Side-chain replacements in a minibinder against GldH

The target is the gliding motility lipoprotein GldH from Bacteroidota.

Target sequence: MKKIFLFTMIALFFAGCAKKGNVYEEYYSFDNGLWERFQKLDFEIPVEKPGKLYDIIMVLEYDVNFPEDKIPFHIIMEMPNGEERIKEYHPRIRSHKGSIYGKIEDGKATQEVVLRTKHSFQEEGTAKINIECFYPKYTIKGIYSVGIVMRRSEKE

Starting binder: NSEEERERFEEEAIMIMLKMRMAFRLFILFLKRRFGRNGPFNYKAMEEGFEEFMEELEEMVFQ

Predicted structure:
């Protein structure tokens, strides 16, 4: 019997998930903080107003006792015009003194990681983001969710 | 010891499999750019086949 991939998407667009001026907001949640190794994290962002400036942010929710000080991500972005970019992001979640950078609530921390600022799309369509965590454990314990948020940038 | 060797083998296998998946995604993106997103390849079938292969490999390595 093949293991069932646990894929949970919180699609709360009707319920006001766009608070804080977010034009896109999607999350993958991992039951009991267990990210099964090969679960895919794919995001599809509709770009309706390409001439505007946007901030693209990865949102992490993690256990304050996560065993590493940095989380190693590789992110592939495919723009609506087909242009692709790949980049490594190693956000630090714990300072050298042991302080957690995210906002802590009930033993969990939430942290925003800026991927792009003041980004202008060349054309409308769909931007696609894939997130991989290059951490060498079959099941990653202590990450509760990974999301992508896109907001309009402040002018200028 | 053999437990440490098995653990190291599994960690290496995980990293190799992640690199394979990333390389496959980049290969599909290359084909779409080179031959068109509606071109001669059945990208959906290719992606499904690769996922099937990865599942078989996962079972072989991790049980």

All structures and outcomes here are computed predictions, with nothing measured in a lab.

Step 1. What do the binder replacements L18V and E55M do? Prediction: The design ranks far below the start, which remains the incumbent, or best so far. In helix 1, L18 lies against target R37, F38 and F134, while E55 in helix 2 has no lasting partner. The variant cannot be placed reliably, perhaps because valine is too short for that aromatic patch.

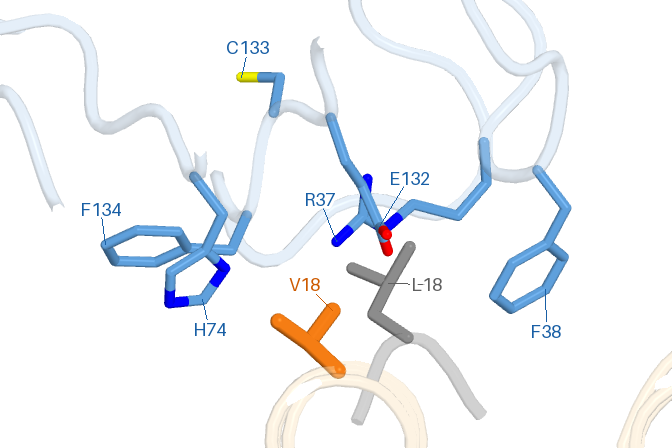
L18V near target R37, F38 and F134, with the old side chain gray, the new one orange and target residues blue. Here and below, any dashes link polar atoms that lie close in one sampled model; some don't hold up in repeat predictions, and the text doesn't count them.

Step 2. How does E55D fare alone? Prediction: The rank is essentially unchanged, and the incumbent stays. Neither acid holds a contact with the target, so length seems unimportant here, although binder M22 picks up target I76.

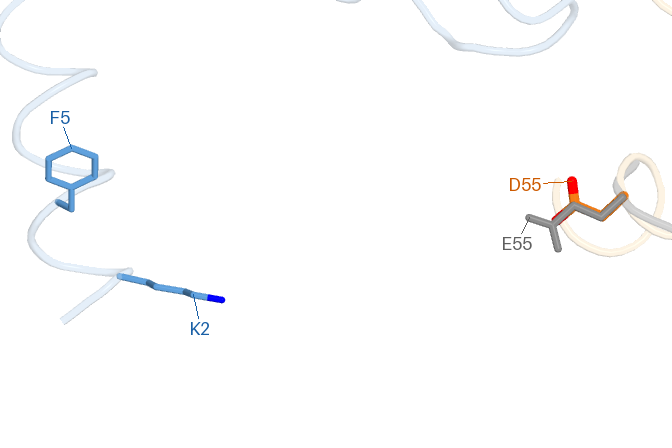
E55D, shown with target K2 and F5.

Step 3. What follows from E11L and M17H in helix 1? Prediction: They are expected to reduce affinity sharply. E11 rests on target P136 and forms a salt bridge with K137, while M17 touches target F38. No dependable complex emerges. Losing the charge or putting polar histidine against the ring could be responsible.

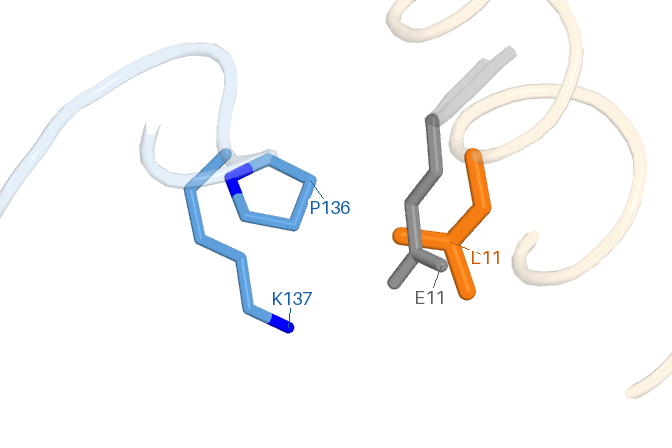
E11L beside target P136 and K137.

Step 4. What about M22Q with E58K? Prediction: This design ranks higher and becomes the incumbent. Q22 gives up methionine's contact with target I86, keeps F134 and hydrogen-bonds to H74. In helix 2, K58 stays on target F38 but loses the hydrogen bond to Y138, and binder M54 also reaches that phenylalanine. Either replacement could supply the gain.

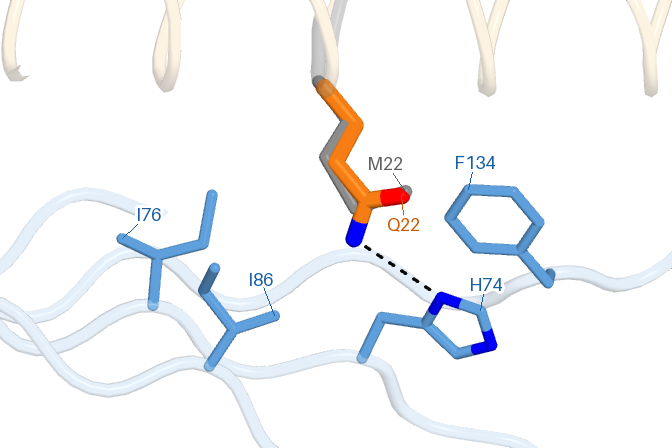
M22Q among target H74, I76, I86 and F134.

Step 5. How do E11D, I14V, Q22L and L29I act along helix 1? Prediction: They are expected to enhance affinity, and all are carried forward. D11 keeps the salt bridge to target K137 and also packs against it. The smaller V14 withdraws from target R37 and F38. L22 trades its hydrogen bond for target I86, and I29 shifts from target E78 to I86. Covering that exposed hydrophobic strand residue may help.

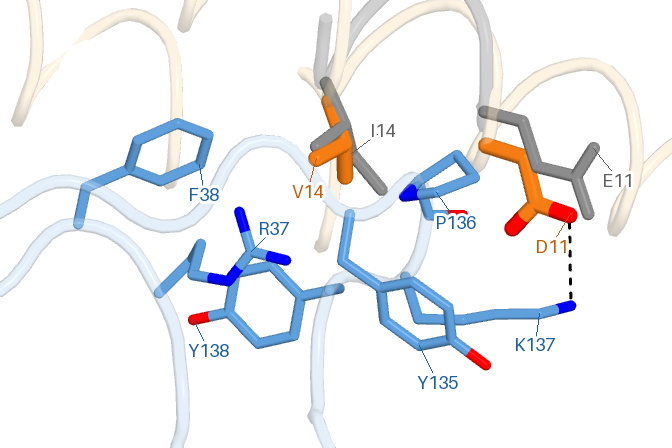
I14V and E11D near target P136, K137 and Y138.

Step 6. What happens with M17I and L26W? Prediction: The pair ranks worse. I17 still meets target F38, and W26 still meets target I86. However, binder R21 loses its hydrogen bond to the target F38 backbone, and binder V14 leaves target P136. Added branching or bulk may shift the helix.

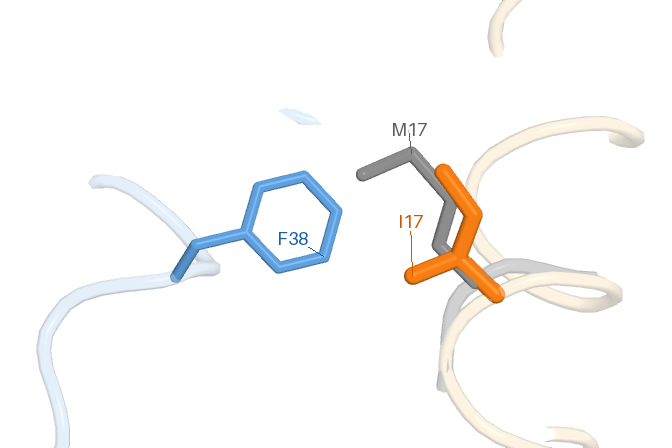
M17I next to target F38.

Step 7. What comes of L18Y, K19Q, K32E and R33M? Prediction: The variant is predicted to bind far more weakly, with no trustworthy placement. K19 and R33 only graze the target, leaving two likelier causes. Tyrosine may crowd leucine's site against target F38, E132 and F134, and K32E puts a like charge where lysine pairs with target E84.

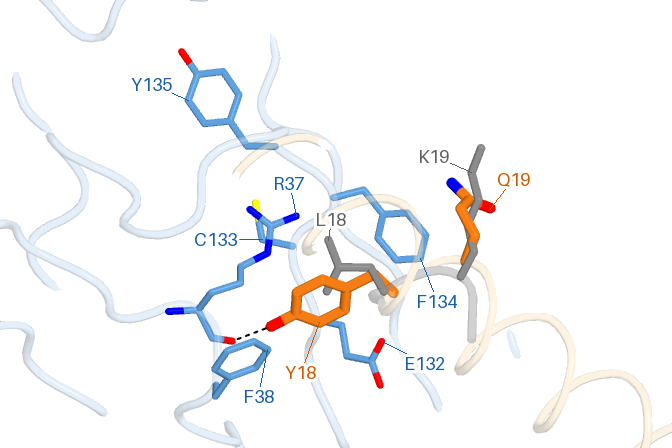
L18Y and K19Q near target F38, E132 and F134.

Step 8. How do V14I and K19Q compare with the incumbent? Prediction: They rank lower. Isoleucine reaches target R37 and F38 again, while Q19, like lysine, only brushes target F134. Extra contact need not mean better fit, though the contacts leave the cause unclear.

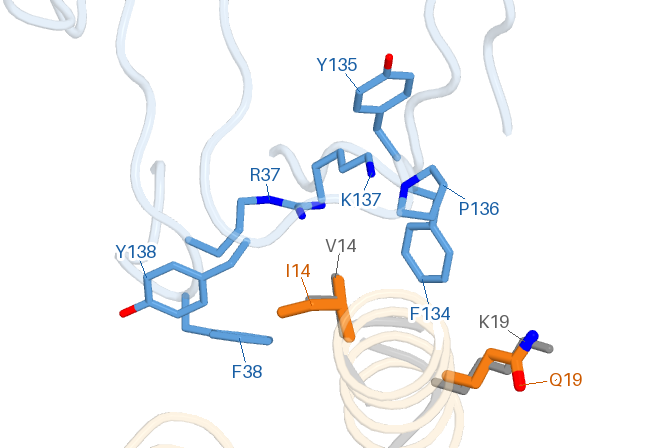
V14I and K19Q with target R37, F38, F134 and Y138.

Step 9. What is the effect of D11K, R25M, I29L and E51L? Prediction: The set is predicted to impair binding severely. K11 forfeits the salt bridge to target K137, and M25 the one to target E84. L29 leaves target I86, while L51 remains on target K40. Poorer charge matching plausibly contributes.

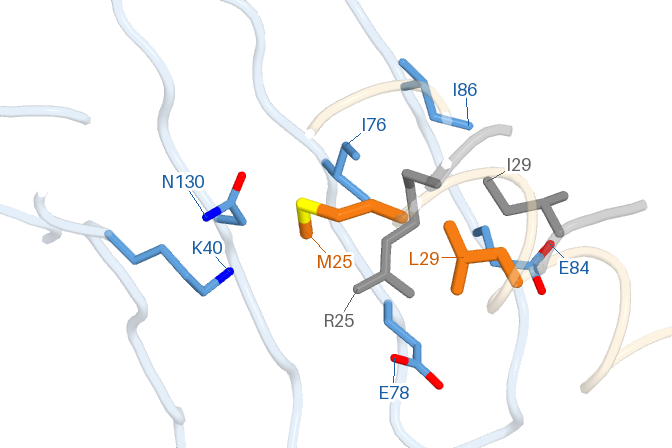
R25M and I29L near target I76, E78, E84 and I86.

Step 10. Where do R21M, E51I, K58F and F62I put the design? Prediction: It ranks far worse. M21 touches target F38 but cannot reproduce arginine's hydrogen bond to that backbone or its salt bridge to target E132. I51 and F58 keep their predecessors' partners, whereas I62 loses target Y138. The missing arginine is a likely, though unisolated, cause.

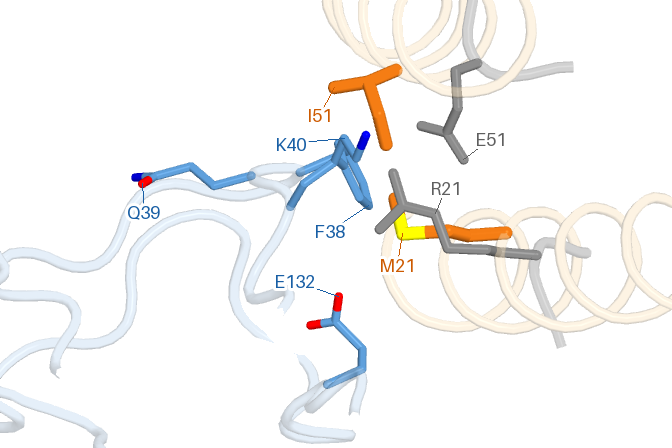
R21M and E51I near target F38, K40 and E132.

Step 11. What does R37N do in the binder's loop? Prediction: The design is predicted to bind more tightly and takes over as incumbent. Asparagine preserves the hydrogen bond to the target N81 backbone and the contact with G82, and adds E83. Binder K32 gains a salt bridge to target E78, and binder L22 reaches target H74. A compact polar residue may seat this end more closely.

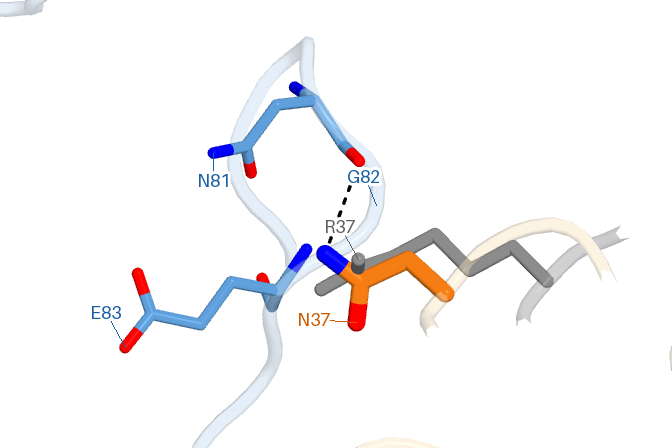
Binder R37N beside target N81, G82 and E83.

Step 12. How does V14T fare? Prediction: It ranks about level, so valine stays. Similarly shaped threonine keeps target P136, K137 and Y138 and adds a hydrogen bond to the Y138 backbone. That bond may only repay the cost of stripping water from the hydroxyl.

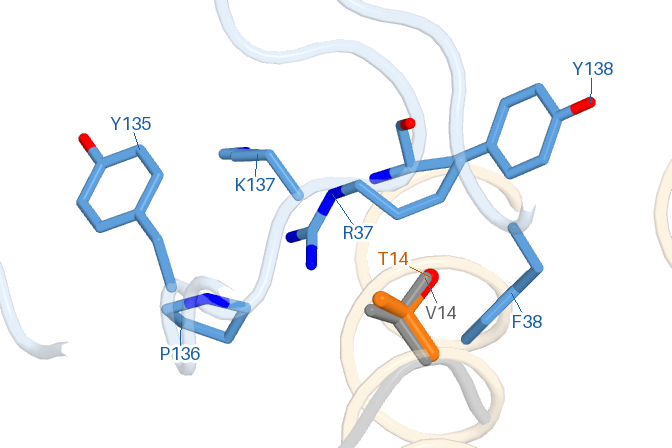
V14T with target P136, K137 and Y138.

Step 13. What results from V14A, L22A, N37E and F62H? Prediction: A large drop in affinity is expected. A14 loses target P136 and K137, and A22 loses target H74 and I86. E37 lacks the hydrogen bond to target N81, although H62 gains one to target Y138. Thinner packing and a loosened loop probably outweigh that addition.

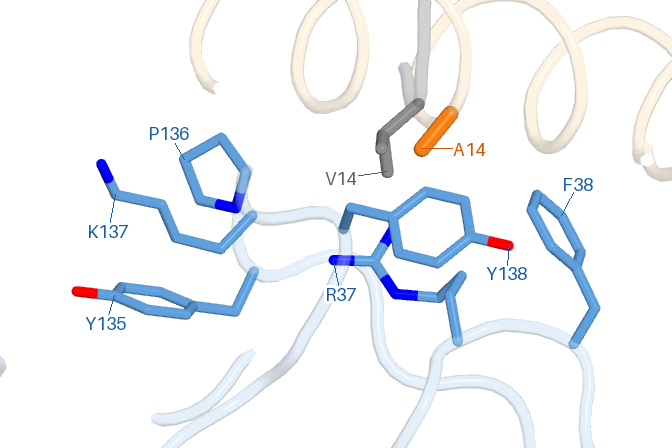
V14A near target F38, P136, K137 and Y138.

Step 14. What about I29V alone? Prediction: It ranks below the incumbent. Isoleucine spans target E84, R85 and I86, whereas valine, one carbon smaller, reaches only E84. Binder K32 also loses a hydrogen bond to the target G82 backbone. Reach along this strand appears to matter.

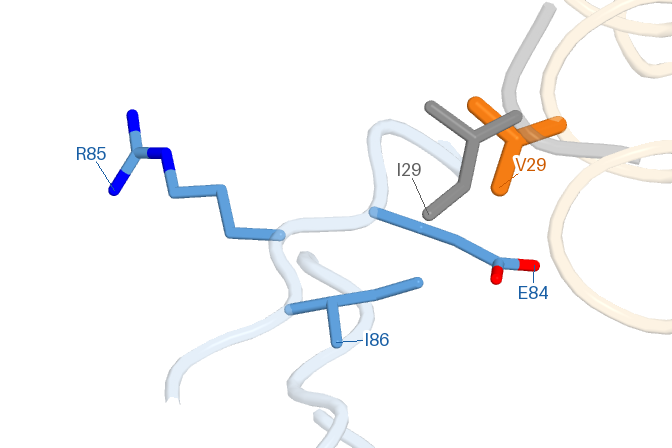
I29V against target E84, R85 and I86.

Step 15. How do D11E, L18M, I29R and K58E combine? Prediction: Much weaker binding is predicted. E11 keeps its salt bridge, M18 adds target R37, and E58 hydrogen-bonds to target Y138. R29 pairs with target E84 but abandons R85 and I86, while binder L22 loses target H74 and F134. The new polar bonds may not compensate for lost packing.

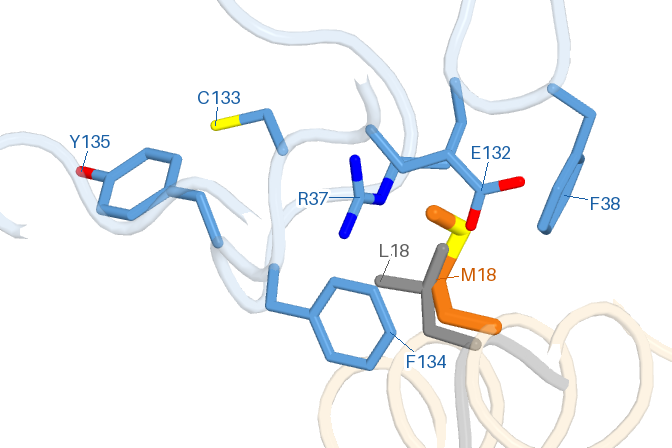
L18M among target R37, F38, E132 and F134.

Step 16. What does E7D do near the start of helix 1? Prediction: The rank hardly moves, and E7 is retained. The shorter acid loses the salt bridge to target K137. That link seems dispensable, perhaps because binder D11 pairs with the same lysine.

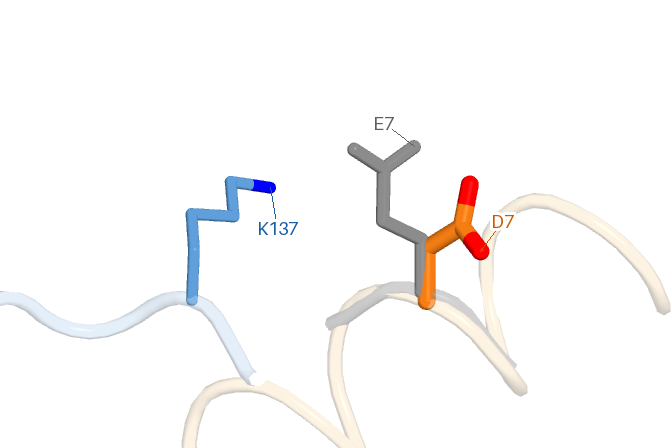
E7D with target K137.

Step 17. What follows from E7P, L18F, E51R and K58V? Prediction: The design ranks much lower. P7 loses target K137, R51 leaves the like-charged target K40, and V58 loses target Y138. F18 keeps leucine's partners, but binder M54 comes off target F38. Proline may disturb helix 1, or helix 2 may lose its footing.

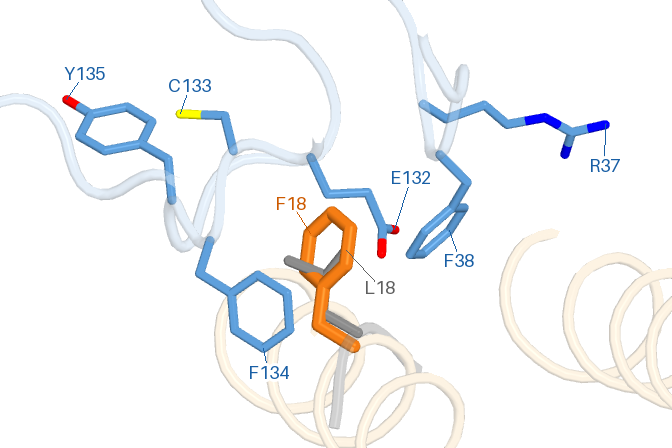
L18F near target F38, E132 and F134.

Step 18. What happens with M15V, L18H, R21H and I29K? Prediction: They are predicted to impair binding greatly, and no reliable complex is available to inspect. In the incumbent, M15 covers target F134 and P136, L18 and R21 engage target F38 and E132, and I29 reaches target I86. Shrinking or polarizing the hydrophobic residues while removing the arginine probably undermines the whole helix face.

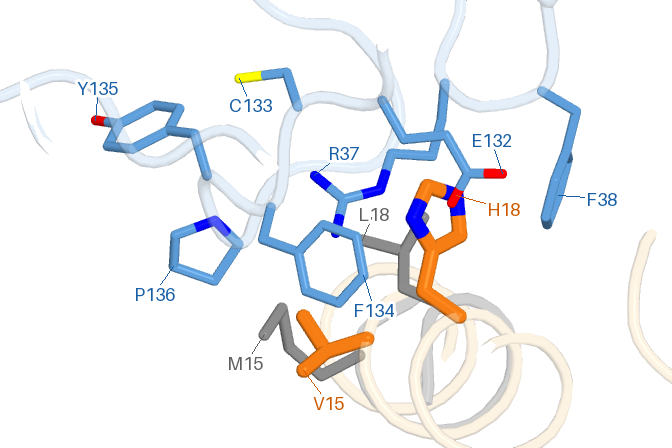
L18H and M15V near target F38, F134 and P136.

The best design is the incumbent from step 11. It ranks far higher than the start, has a confidently predicted interface, and carries E11D, I14V, M22L, L29I, R37N and E58K.

Final binder: NSEEERERFEDEAVMIMLKMRLAFRLFIIFLKRRFGNNGPFNYKAMEEGFEEFMEELKEMVFQ

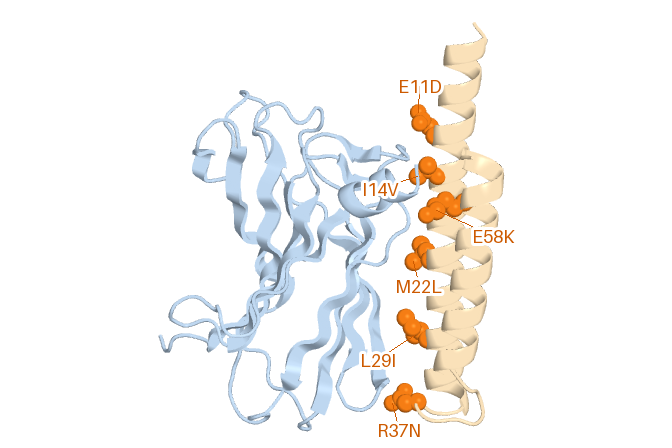
The whole final complex, with the target pale blue, the binder pale orange and side chains that differ from the start as orange spheres.

The predictions favor a helix with a moderately sized hydrophobic face: V14 and M15 at target P136, L18 against target F38 and F134, and L22 and I29 at target I86. Around it they favor matched charges, with D11 at target K137, R21 at target E132, and R25 and K32 at target E84. In the binder's loop, asparagine at 37 suits the target N81 backbone, while M54, K58 and F62 in helix 2 cover target F38 and Y138.

Single replacements directly support N37 and I29 and show tolerance for D7, T14 and D55; the other preferences are inferred from contacts and combined changes. On that evidence, the predictions favor keeping L18, since every design replacing it ranks far lower. They also favor avoiding alanine at 14 and 22, shorter or charged residues at 29, and loss of the charges at 11 and 21.